Mutating a nanobody against serine acetyltransferase

The nanobody covers a surface of serine acetyltransferase, a gammaproteobacterial enzyme of cysteine biosynthesis, that is made mostly of loops, together with the N-terminal helix and the C-terminal tail.

Target sequence: MWELIFSDVYRWEGNKRITSLFKCFLKYKGFRFAIFLRFASSTANVPVINIISKLLYALAKIIYTTDINFRCSMGPGFRIHHVFCTTWGPGVKIGANFTALHNVTIAGVNDKYPQIGDNVYIGTGSCILGDVKIGNNVTVGAHTLVNKDVPDNAVVVGSPFRIISYKGSSNMIKNPLPL

Starting nanobody: QVQLVESGGGSVQAGGSLRLSCAASGNSLDFGVMGWFRQAPGKEREGVAALKVYTGTTYYADSVKGRFTVSLDNAKNTVYLQMNSLKPEDTALYYCAAGGPLRPSYYKFLRNPDYWGQGTQVTVSA

The predicted pose of the binder on its target:
């Protein structure tokens, strides 16, 4: 848990110092939410503690007006801006250095959930739906519907999406963890 | 302290199937990659299959592709290797291995995993 939390600090501050942990906690509501998410996820199967962590997470979902299921798999270096009005289903799997803005839906269809690779950026208001695979180094622009597979390095926009380049996500991902 | 414990090994005739299990226990069970290695007598240890924990992406050696399936039960911290259509060449000591949470790279896992199991023997007779 703590290694993952400090990996998230790195995405905001570019370092893993304890002073940066406290700065992130005070300054970034997306980071505070990520702590609750990682606590609930890491303790989900630990008796007694899981009751406490689930209650805290239920409160966090109310406070931040966000319904990210803690059974989502979230890799290291998670960064969410403006954590608000965001819904991610329980079967969603996300790799390292994920960056998302607000109002993002990542949801399954017929119990098949999106799988998202490393270094992916999701712009505000986008929907990722169903049994789709988003590759590595992908940028999803604002208000984009992703309902089919997205190849590595693609930049996608629109509803439904179209690929506008293969320039990747490096200009959109701040402070990426070295993988 | 992380411990990896393999089970499910044994003897089987060619064409048969076995399912290996690897249960993880310890204080910190956050992994980025889990997988299986094998070592036949007189040969170097080789990677067989691996799974990236956060994405579910799987990797297989060419010699087992299409016959072996790696899977993970994250709730039980247990990785499985389903071995179908077994051949005498698959006879080896099979090791479970894992990399820490900041080790999501398959290449780094193959070179130097952070944790090893004791191994379980698989013997395939003609």
């Amino acid at each position: 848990m703590w290694e993952l939390i400090f990996s998230d600090v790195y995405r905001w501050e570019g370092n893993k110092r304890i002073t940066s942990l406290f700065k992130c906690f005070l300054k970034y509501k997306g980071f505070r939410f990520a702590i609750f998410l990682r606590f609930a996820s890491s303790t989900a199967n630990v008796p007694v503690i899981n009751i406490i962590s689930k209650l805290l997470y239920a409160l966090a979902k109310i406070i931040y007006t966000t319904d990210i299921n803690f059974r989502c798999s979230m890799g290291p270096g998670f960064r969410i801006h403006h954590v608000f009005c965001t819904t991610w289903g329980p079967g969603v799997k996300i790799g390292a250095n994920f960056t998302a803005l607000h109002n993002v839906t990542i949801a399954g269809v017929n119990d098949k959930y999106p799988q998202i690779g490393d270094n992916v950026y999701i712009g505000t208001g986008s929907c990722i739906l169903g049994d789709v695979k988003i590759g590595n180094n992908v940028t999803v622009g604002a208000h984009t519907l992703v309902n089919k597979d997205v190849p590595d390095n693609a930049v996608v926009v629109g509803s439904p999406f179209r690929i506008i380049s293969y320039k990747g996500s490096s200009n959109m991902i701040k402070n990426p963890l070295p993988l | 302290q992380v411990q990896l414990v393999e089970s499910g090994g044994g003897s089987v005739q060619a064409g048969g199937s076995l399912r290996l299990s690897c249960a993880a226990s310890g204080n910190s069970l956050d992994f980025g990659v889990m997988g299986w290695f094998r070592q036949a007598p007189g040969k170097e240890r080789e990677g067989v299959a691996a799974l990236k924990v956060y994405t579910g992406t799987t990797y297989y050696a060419d010699s087992v592709k299409g016959r072996f399936t790696v899977s993970l039960d994250n709730a039980k911290n247990t990785v499985y290797l389903q071995m179908n259509s077994l051949k005498p060449e698959d006879t080896a000591l099979y090791y479970c291995a894992a990399g820490g949470p900041l080790r999501p790279s398959y290449y780094k896992f193959l070179r130097n995993p952070d944790y090893w199991g004791q191994g379980t023997q698989v013997t395939v007779s003609a």

All structures and binding outcomes here are computational estimates, and none has been measured. Numbering runs sequentially along each chain and follows no antibody scheme.

In the starting model, the nanobody's CDR2 places Y54 against the target loop M74 to P76, while its K52 forms a salt bridge with target D118. In CDR3, P101 rests on target E3 and L4, L102 rests on target P76, and K108 hydrogen bonds to the backbone of target L179. Further hydrogen bonds link CDR1 residue D30 to the backbone of target M1, and the backbone of framework residue A75 to target N45.

Every mutation is in the nanobody, and each mutant is made from and compared with the working design, meaning the best one so far.

1. The interaction made by the Y54L mutant is predicted to lose a great deal of strength against the starting design. Y54 lies against target M74, G75 and P76, and its backbone hydrogen bonds to target S73 and I94. With leucine, the model finds no reliable placement for the nanobody. Glycine leaves a loop's backbone exposed, and a flat ring probably covers that surface better than a branched side chain can. Tyrosine stays.

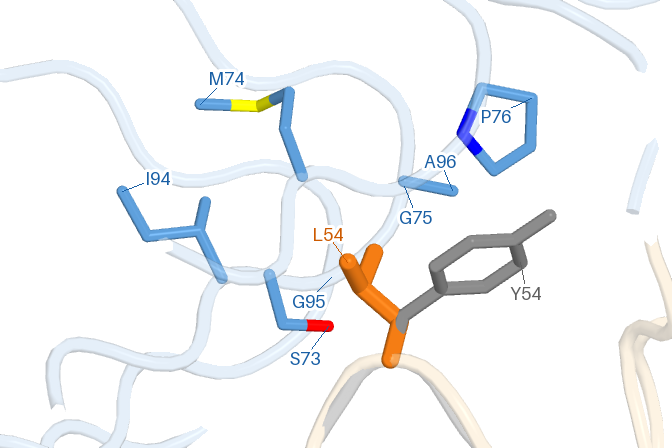
Y54L laid onto the earlier pose near target S73 to P76 and I94, with the old side chain gray, the new one orange and target residues blue. The close-ups each come from a single predicted structure, whose polar contacts are dashed; the discussion ignores those that don't recur across predictions.

2. With T55L, predicted binding goes down sharply. This CDR2 threonine only grazes the target stretches K93 to G95 and Q115 to G117, and the mutant has no dependable pose. Such light contacts do not explain so large a loss, though leucine may be too bulky for the space. T55 is retained.

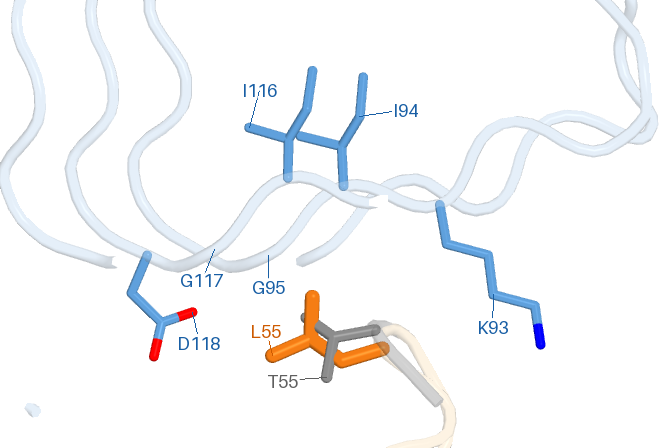
T55L beside target K93 to G95 and I116 to D118.

3. Swapped into the working design, P101E severely impairs modelled binding. The proline sits on E3 and L4 of the target's first helix, whereas the glutamate mutant cannot be placed with confidence. A negative charge next to target E3 is a plausible cause, as is the loss of a compact nonpolar contact. The mutation is dropped.

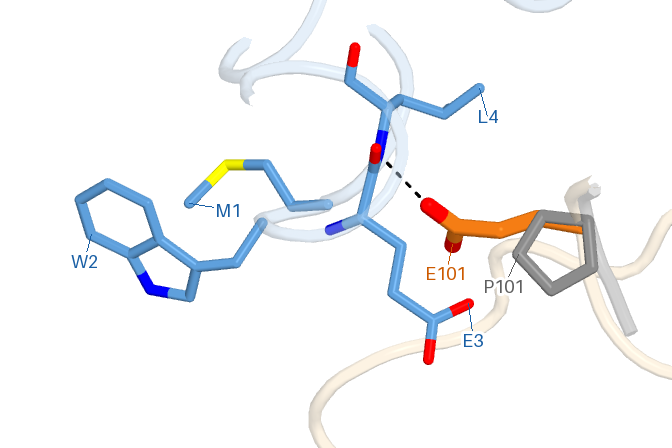
P101E next to target M1, W2, E3 and L4.

4. The computed interaction between the target and the Y54A mutant suffers badly. Alanine removes the ring that covers target M74 to P76, and no convincing complex emerges. Since alanine could in principle make the same backbone hydrogen bonds, the side chain itself appears to matter. The starting sequence remains the working design.

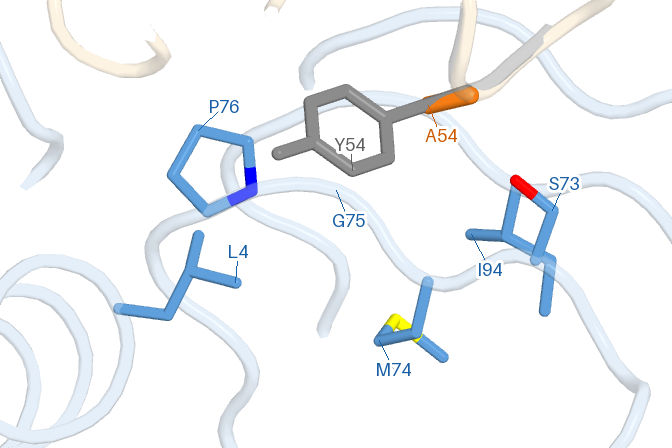
Y54A laid onto the earlier pose, with target L4, S73 to P76 and I94.

5. The interaction made by the double mutant G99L and L102T gains predicted strength over the working design. Neither glycine nor leucine at CDR3 position 99 touches the target consistently. T102 keeps the old leucine's contact with target P76 and adds target E3, while nanobody P104 settles against P76 too. Threonine, with a methyl and a hydroxyl, may suit a spot between a nonpolar ring and an acid, but L99 could also be shaping the loop, so the credit cannot be assigned. Both mutations are carried forward.

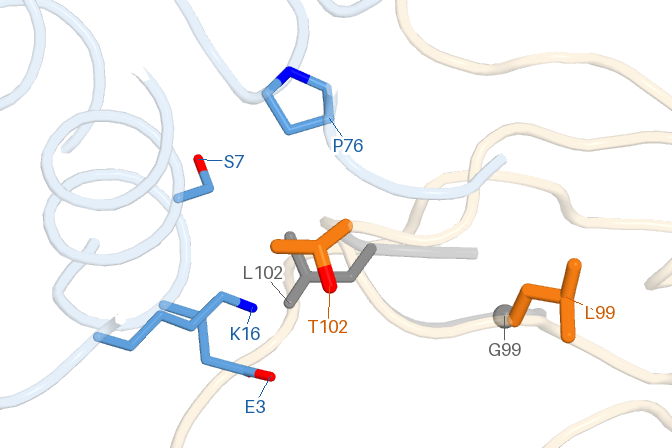
L102T and G99L, with target E3, S7, K16 and P76.

6. With T102S, expected binding goes down steeply. Threonine contacts target E3 and P76, and the serine mutant yields no trustworthy pose. Serine keeps the hydroxyl but lacks the methyl, which suggests that threonine's nonpolar packing, or the backbone restraint that comes with its branching, is important. T102 stays.

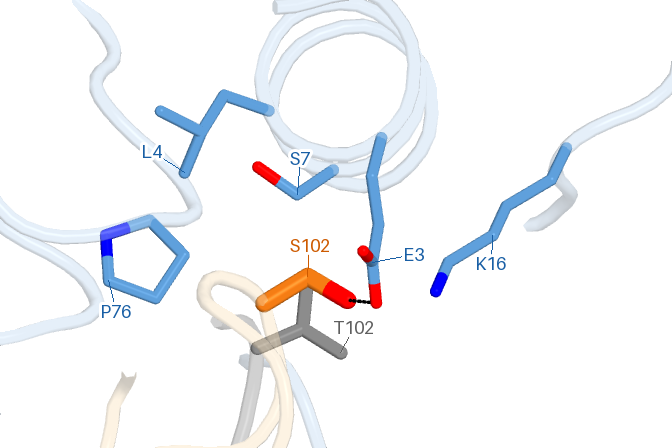
T102S among target E3, L4, S7, K16 and P76.

7. Introduced together, Y54V and S105R greatly impair predicted binding. Beforehand, Y54 covers target M74 to P76 and CDR3 residue S105 just brushes target L179. Afterward the nanobody's position is uncertain. Losing the ring could be enough, judging by the earlier mutants at 54, so the arginine's effect is unknown. Neither is kept.

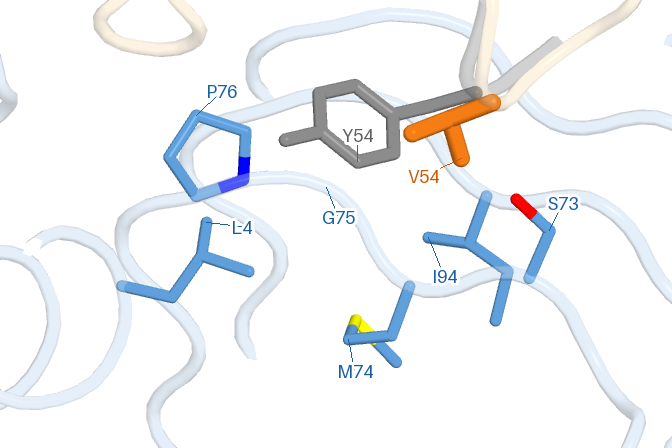
Y54V laid onto the earlier pose, near target L4, S73 to P76 and I94.

8. The modelled interaction between the target and the P101V mutant is essentially unaffected. Valine contacts target E3 and L4 as proline does, although nanobody Y54 and T102 both lose touch with target P76. A nonpolar side chain of about proline's size seems acceptable here. With no clear gain, the working design keeps proline.

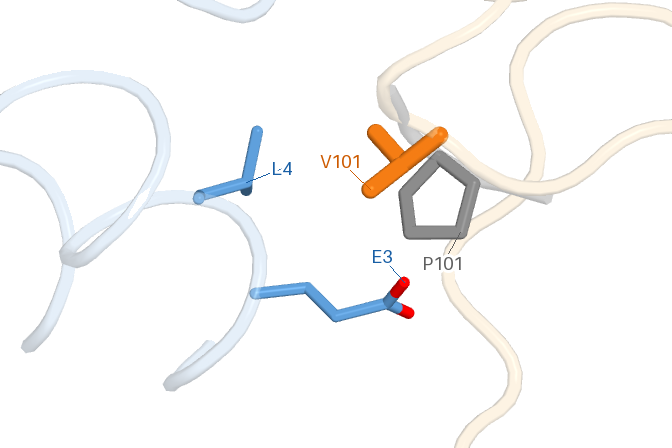
P101V against target E3 and L4.

9. The interaction made by the P104Y mutant is predicted to gain strength. Proline at this CDR3 position touches target P76 and L179. Tyrosine keeps P76, leaves L179 and extends across target G95, A96 and D118, so its broad ring likely helps by covering loop surface beyond proline's reach. Elsewhere, nanobody T55, T102 and S105 pick up target I94, L4 and L179 respectively, while nanobody K108 comes off L179. Y104 joins the working design.

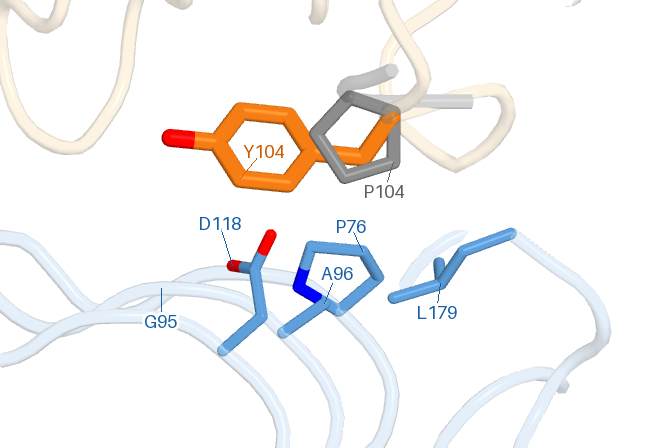
P104Y with target P76, G95, A96, D118 and L179.

10. With Y54L in this newer background, computed binding goes far down. The tyrosine still lies along target M74 to P76, its backbone bonded to target S73, and leucine again leaves no reliable pose. The added CDR3 contacts apparently cannot make up for the ring, so Y54 stays.

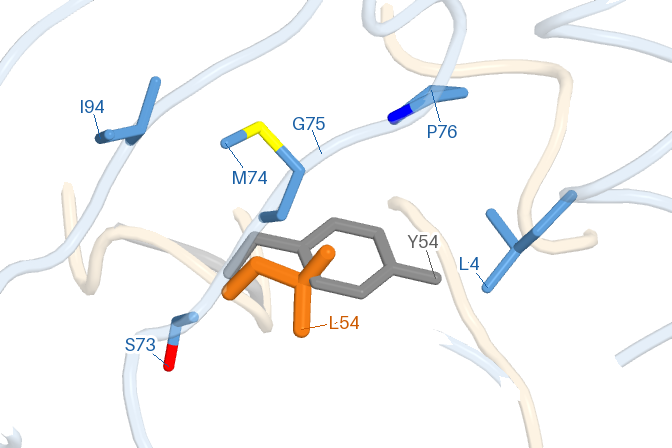
Y54L beside target L4, S73 to P76 and I94.

11. Swapped into the working design, P101H is expected to impair binding heavily. Proline's contact with target E3 and L4 gives way to a complex that cannot be modelled confidently. Histidine is not acidic, so repulsion from E3 cannot be the only hazard at this position. Size or polarity would account for both histidine and glutamate. Proline is retained.

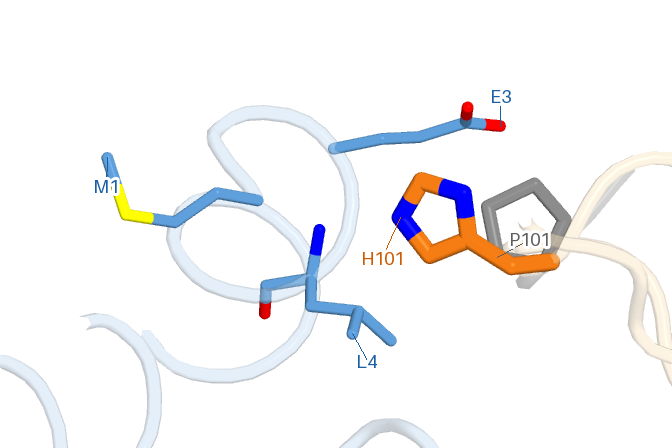
P101H laid onto the earlier pose, by target M1, E3 and L4.

12. The predicted interaction between the target and the P101I mutant suffers greatly. Isoleucine still meets target E3 and L4, but nanobody T102 loses target L4 and P76, and nanobody T55 loses target I94. New packing and a hydrogen bond from nanobody K108 to target L179 do not compensate. Because valine is tolerated and is only one carbon smaller, I infer a tight size limit, beyond which neighboring contacts are disturbed. The mutation is discarded.

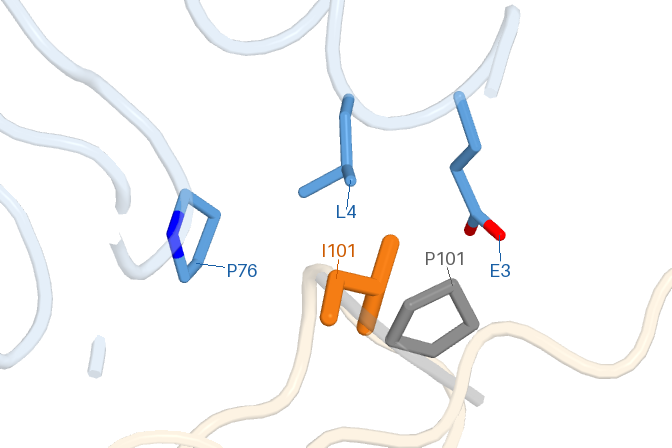
P101I with target E3, L4 and P76.

13. The interaction made by the D30E mutant gains modelled strength over the working design. By this stage, the CDR1 aspartate hardly reaches target M1. Glutamate hydrogen bonds to the M1 backbone, as aspartate does in the starting model, and nanobody K108 regains its packing against target L179. The extra methylene presumably lets the same charged group span the gap. E30 is carried forward.

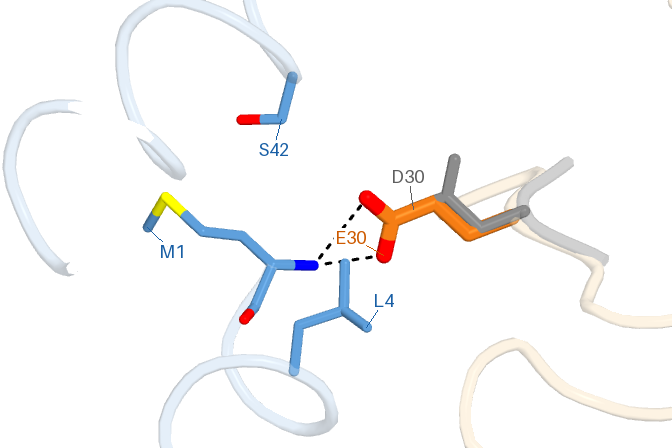
D30E near target M1, L4 and S42.

14. With T102K, predicted binding falls a long way. Threonine nestles among target E3, L4 and P76, and the lysine mutant has no credible pose. Although lysine might in principle pair with E3, a long charged chain probably fits this partly nonpolar niche poorly. Threonine stays.

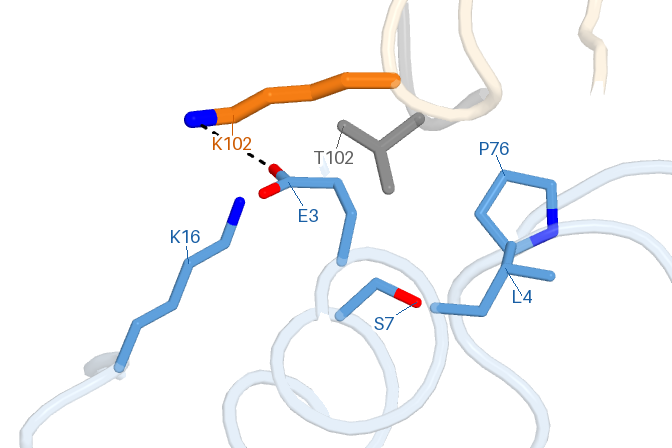
T102K among target E3, L4, S7, K16 and P76.

15. Swapped in together, Y104L and S105K impair computed binding. L104 holds on to target P76 and A96 but gives up the tyrosine's contacts with G95 and D118, while K105 touches target L179 as serine does. Nanobody T55 loses target I94, T102 trades target L4 for L177, and the K108 hydrogen bond moves from target P178 to L179. Reduced coverage at 104 is a reasonable explanation, but neither mutation is tested alone. Both are dropped.

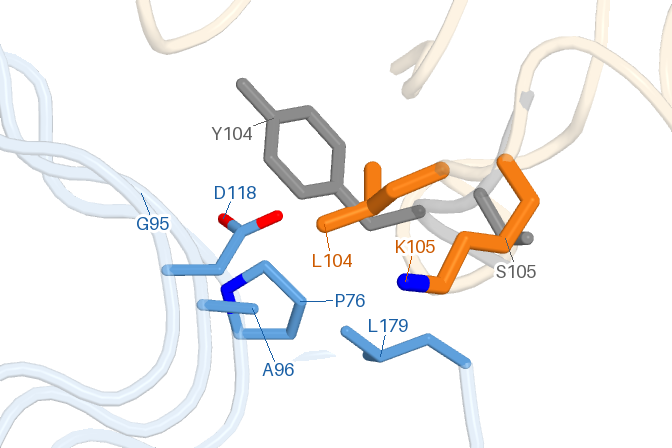
Y104L and S105K with target P76, G95, A96, D118 and L179.

The best design overall carries D30E, G99L, L102T and P104Y, and is predicted to bind far better than the starting nanobody.

Final sequence: QVQLVESGGGSVQAGGSLRLSCAASGNSLEFGVMGWFRQAPGKEREGVAALKVYTGTTYYADSVKGRFTVSLDNAKNTVYLQMNSLKPEDTALYYCAALGPTRYSYYKFLRNPDYWGQGTQVTVSA

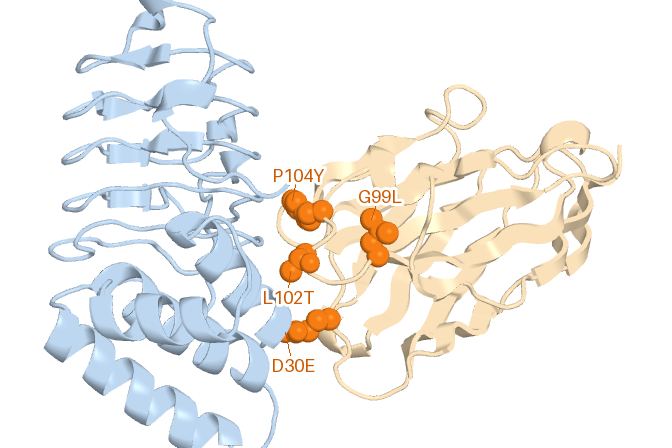
The whole final complex, with the target pale blue, the nanobody pale orange and the side chains that differ from the start as orange spheres.

For this target, the predictions favor aromatic rings over its glycine-containing loops: nanobody Y54 on target M74 to P76, and nanobody Y104 across target P76, G95, A96 and D118. Against the target's first helix they favor compact side chains, with proline or valine at nanobody position 101 and threonine at 102, the latter seen only alongside L99. They also prefer glutamate at 30 to reach the target's N-terminus, and threonine over leucine at 55. Nanobody K52 pairs with target D118 and nanobody K108 holds the target's tail, though neither lysine is tested by mutation. The models argue against aliphatic replacements for Y54 and, less certainly, Y104, against side chains larger than valine at 101, and against trimming T102 to serine or lengthening it to lysine.